# Reshaping a minibinder for a DUF4911 domain-containing protein

The starting design is a 90-residue minibinder whose first and third helices rest against the strands and loops of its target, a DUF4911 domain-containing protein.

Starting design: SLRARARALLYELQDLNKDLLIATAEAKSAKKEDREDYIEEAEDYKEQAEDVMEQLEEIVDGQSEEIKEDYAILKIIFPIAEAFFERVTA

Target: MAGVERVSVHVSRLAHCPDVFFVEFSRAGSVGNLVVPLDRSEAEALRDELGEALSGRITEAPDVS

On helix 1, binder L21 sits against target F22, V35 and P37, and binder A25 against target C17 and V20. Helix 3 runs past the target loop around V31 and G32. All structures and outcomes here come from computation, not from measurement.

## K to R at position 68, P to A at position 79

Do these helix 3 replacements matter? They are predicted to impair binding and are dropped. Neither position steadily touches the target, before or after. A salt bridge from binder K18 to target E24 disappears as another forms elsewhere, but the contacts offer no clear cause.

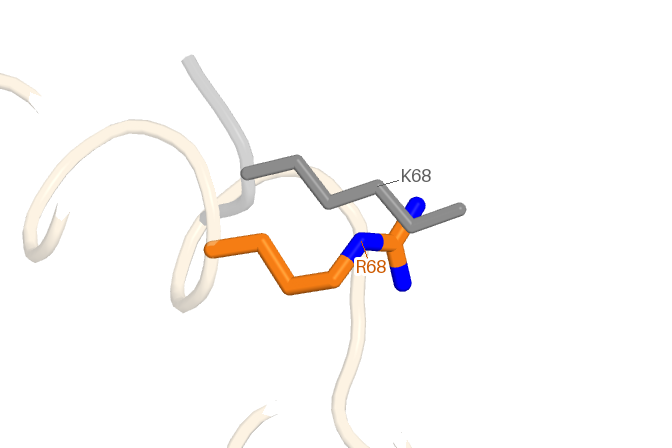
K to R at position 68, with no target residue near enough to draw; close-ups show old side chains gray, new ones orange and target residues blue. Here and below, any dashes link polar atoms that lie close in one sampled model; the text goes by what most predictions agree on, which may be fewer bonds.

## L to D at position 21

Can aspartate stand in for leucine? Computed binding goes down, so leucine stays. Aspartate still meets target F22 and P37 but loses V35, and its charge probably suits this nonpolar patch poorly.

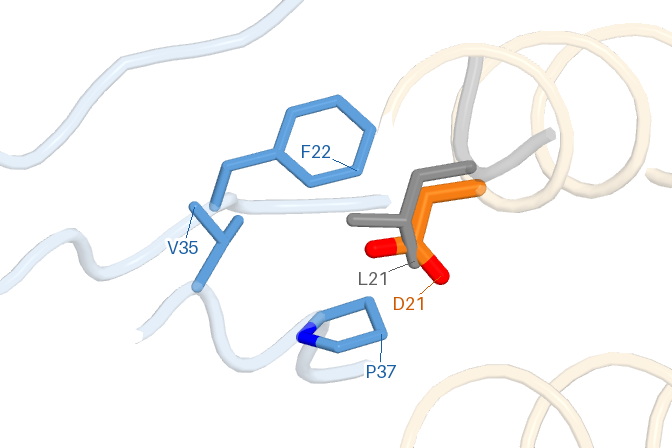
L to D at position 21, beside target F22, V35 and P37.

## K to L at position 18, L to F at position 21

What about two hydrophobic replacements on helix 1? The calculation strongly disfavors them, and both are discarded. The candidate cannot be placed reliably on the target. Leucine cannot make lysine's salt bridge to target E24, and phenylalanine may crowd its patch, but neither effect is isolated.

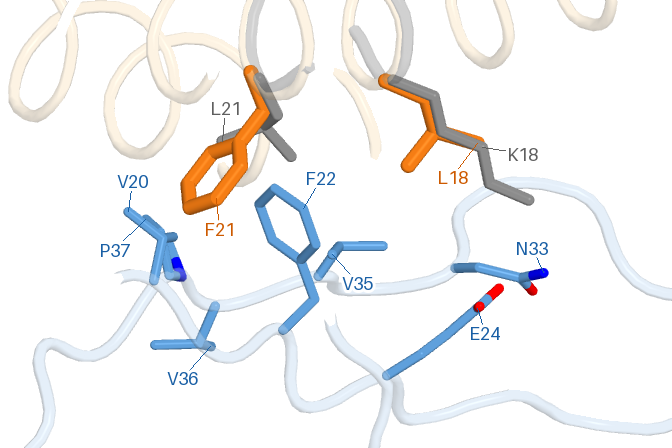
K to L at position 18 and L to F at position 21, overlaid on the earlier pose near target F22, E24 and V35.

## Q to R at position 14, R to K at position 35

How does this pair fare? It is predicted to improve binding, and the candidate becomes the working design. Binder R14 keeps glutamine's contact with target V31 but loses its hydrogen bonds to the backbone of target G32 and N33; binder D70 gains one to G32. Position 35, on helix 2, stays clear of the target, making R14 the likelier, though unproven, contributor.

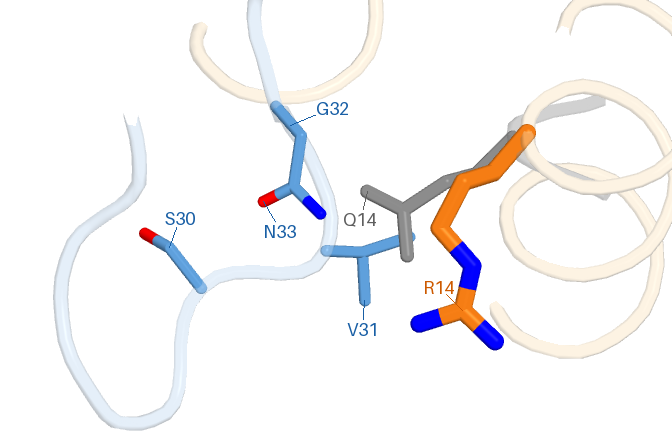
Q to R at position 14, beside target V31, G32 and N33.

## K to D at position 18, I to T at position 22

What do shorter, polar side chains do here? Computed binding goes up, and both carry forward. Binder K18 by now only grazes target E24, and D18 has no lasting partner. Binder I22 rests on target L14, whereas T22 just brushes L14 and F22. These contacts do not explain the gain.

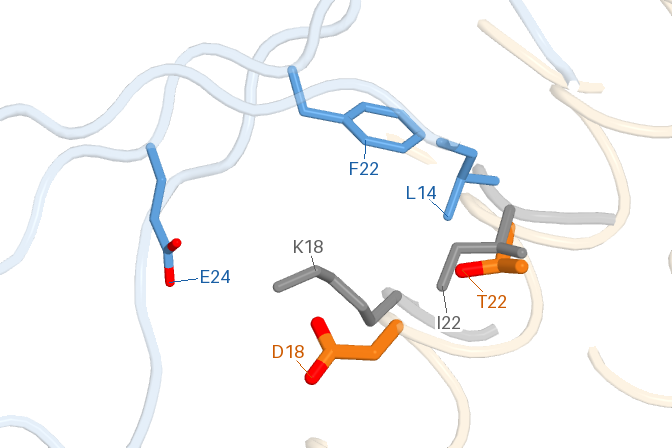
K to D at position 18 and I to T at position 22, near target L14, F22 and E24.

## S to H at position 29

Does a ring suit this spot on helix 1? The candidate is predicted to bind worse and is set aside. Serine touches only target C17; histidine adds P18, D19 and V20, with a hydrogen bond to the D19 backbone. However, binder I73 and L74 lose target V31, so local gains may carry a distant cost.

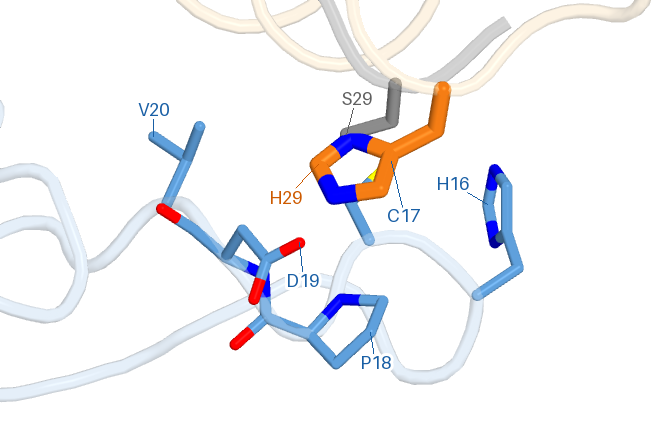
S to H at position 29, beside target C17, P18, D19 and V20.

## S to N at position 29, D to E at position 70

What if both polar side chains grow? The calculation disfavors this, and neither replacement is kept. Both retain their partners and add backbone hydrogen bonds, binder N29 to target D19 and binder E70 to target V31. Again binder I73 and L74 leave V31, possibly offsetting those bonds.

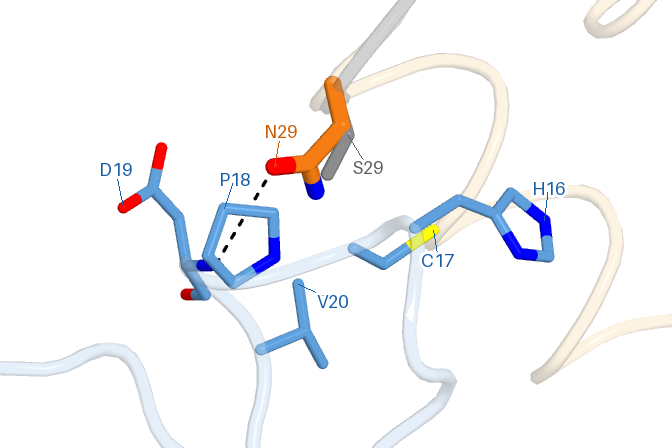
S to N at position 29, beside target C17 and D19.

## A to L at position 25, I to V at position 73

Can helix 1 gain bulk while helix 3 loses some? Computed binding falls sharply, leaving the working design unchanged. No dependable bound arrangement emerges. Binder A25 nestles against target C17, V20 and F22, where leucine may not fit, though shortening binder I73 beside target V31 could also contribute.

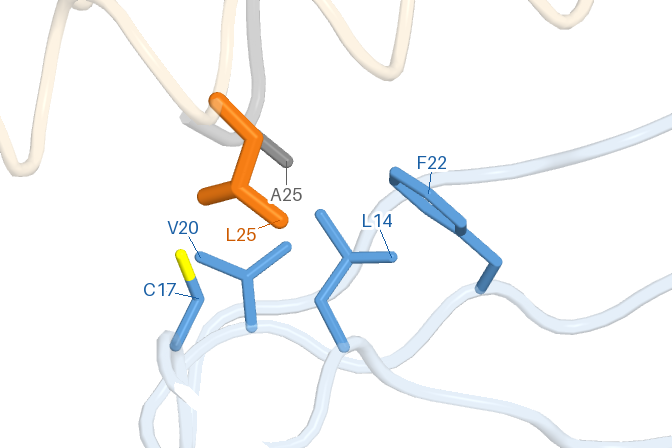
A to L at position 25, near target C17, V20 and F22.

## L to K at position 21, E to L at position 26

What happens when one site gains charge and another loses it? The pair is predicted to destabilize the complex greatly and is dropped. Binder K21 keeps target F22 and V35 but loses P37. Binder L26 keeps target C17 but gives up glutamate's packing and hydrogen bond with H16. Either loss could matter, as could charge on the nonpolar patch.

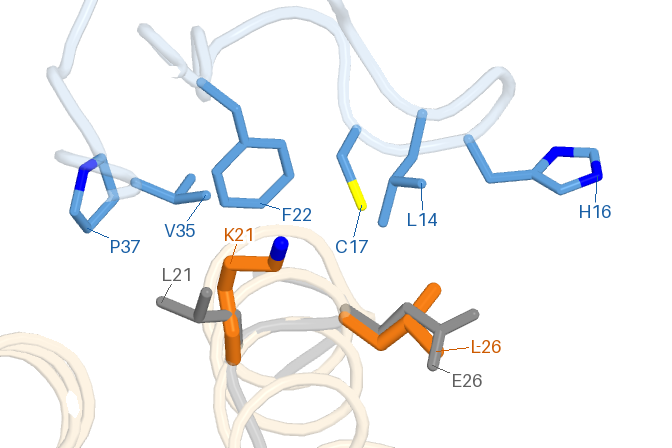
L to K at position 21 and E to L at position 26, near target H16, C17, F22 and P37.

## I to T at position 77

Does a hydroxyl belong here on helix 3? Threonine is predicted to stabilize the complex and joins the working design. Isoleucine lies against target G32, N33 and L34; threonine instead touches V35 and hydrogen-bonds to the backbone of N33 and V35. It plausibly satisfies exposed backbone groups where the loop becomes a strand. Binder R14 also gains a hydrogen bond to the target V31 backbone.

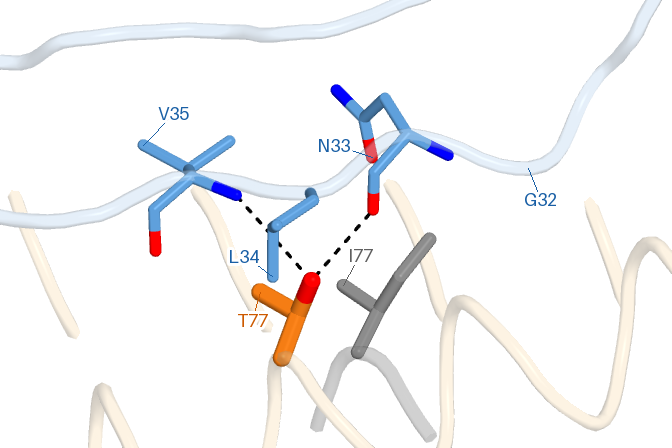
I to T at position 77, beside target N33, L34 and V35.

## E to Q at position 36

Does removing a helix 2 charge register? Computed binding is about the same, so glutamate stays. Neither side chain has a steady target partner.

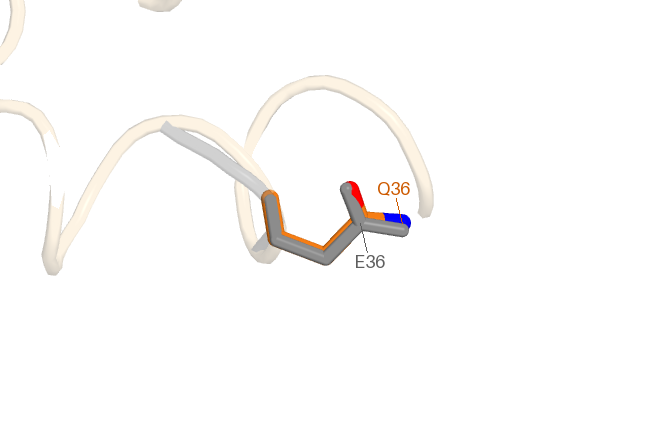
E to Q at position 36, with no target residue close enough to show.

## Y to R at position 11, S to H at position 29

How does histidine fare alongside a new arginine? The calculation has no clear preference, and neither is adopted. Binder R11 touches target V31 as tyrosine does. Binder H29 again extends to target P18, D19 and V20, while binder R14 loses its backbone hydrogen bond; the effects may cancel.

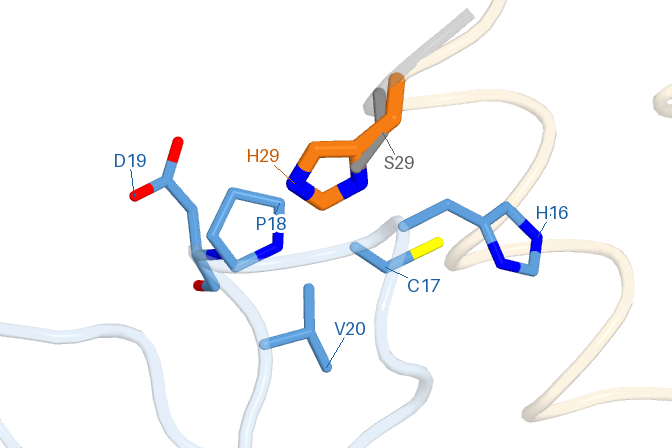
S to H at position 29, near target C17, P18, D19 and V20.

## L to E at position 21, S to M at position 29

Will glutamate and methionine serve? They are predicted to impair binding and are discarded. Binder E21 retains leucine's partners and M29 adds target P18, but binder T77 loses target V35 and binder I80 loses target P37. Charge at position 21 is again a suspect, though not isolated here.

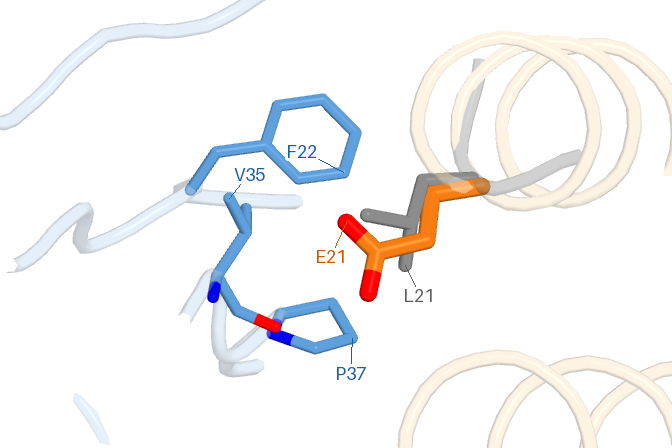
L to E at position 21, beside target F22, V35 and P37.

## V to I at position 60

What does an extra carbon on helix 2 do? Predicted binding hardly moves, and valine remains. Neither residue makes lasting contact with the target.

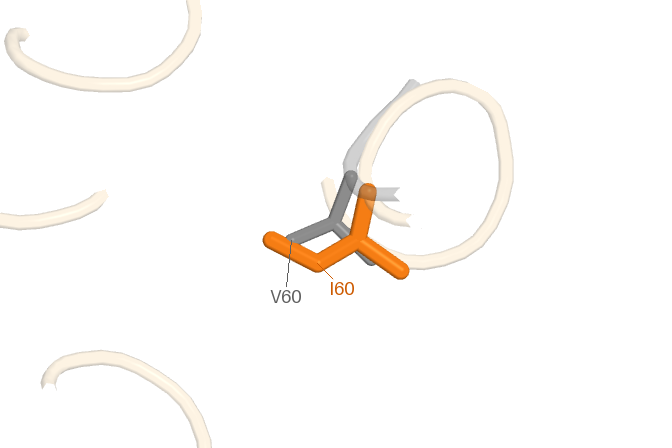
V to I at position 60, with no target residue near enough to draw.

## S to H at position 29, I to V at position 39

And histidine paired with a helix 2 replacement? This candidate is predicted to bind about equally well, so the working design stands. Position 39 stays off the interface. Binder H29 repeats its wider contacts and backbone hydrogen bond to target D19, without evident benefit.

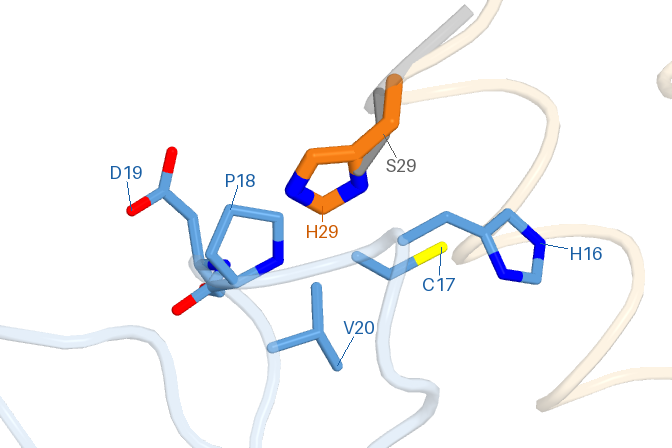
S to H at position 29, alongside target C17, D19 and V20.

## E to N at position 86

Does an amide in place of this helix 3 acid matter? Computed binding is essentially unchanged, and the replacement is left out. Neither side chain consistently reaches the target.

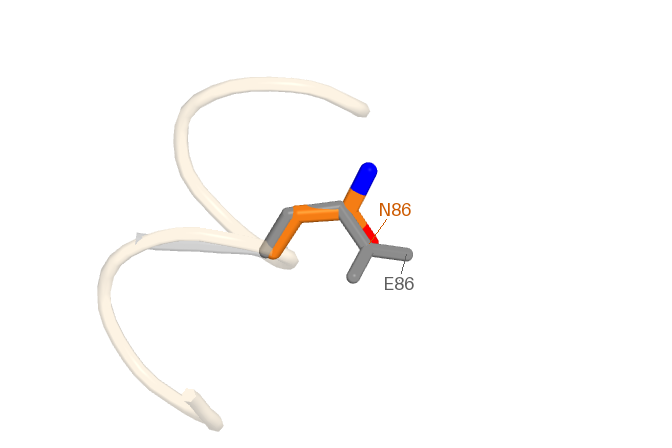
E to N at position 86, with no target residue close enough to appear.

## The overall best design

Final sequence: SLRARARALLYELRDLNDDLLTATAEAKSAKKEDKEDYIEEAEDYKEQAEDVMEQLEEIVDGQSEEIKEDYAILKITFPIAEAFFERVTA

Predicted to bind far better than the start, it carries Q to R at position 14, K to D at position 18, I to T at position 22, R to K at position 35 and I to T at position 77. Only the last was tested alone.

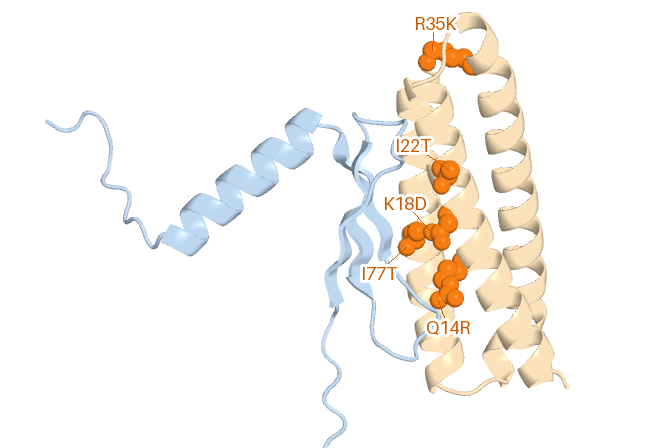
The final complex, with the target pale blue, the binder pale orange and changed side chains as orange spheres.

## What this target wants

The predictions favor a compact nonpolar center: leucine at binder position 21 against target F22, V35 and P37, and alanine at 25 against target C17 and V20. Binder I80 and F84, never varied, extend this surface. Along target V31 to V35, they favor backbone hydrogen bonding, most clearly from threonine at binder position 77, accompanied by arginine at 14 and aspartate at 70.

They argue against charge at binder position 21 and, less certainly, extra bulk at 21 or 25. Serine suffices at 29, where no candidate with a larger residue improves computed binding, despite the added contacts.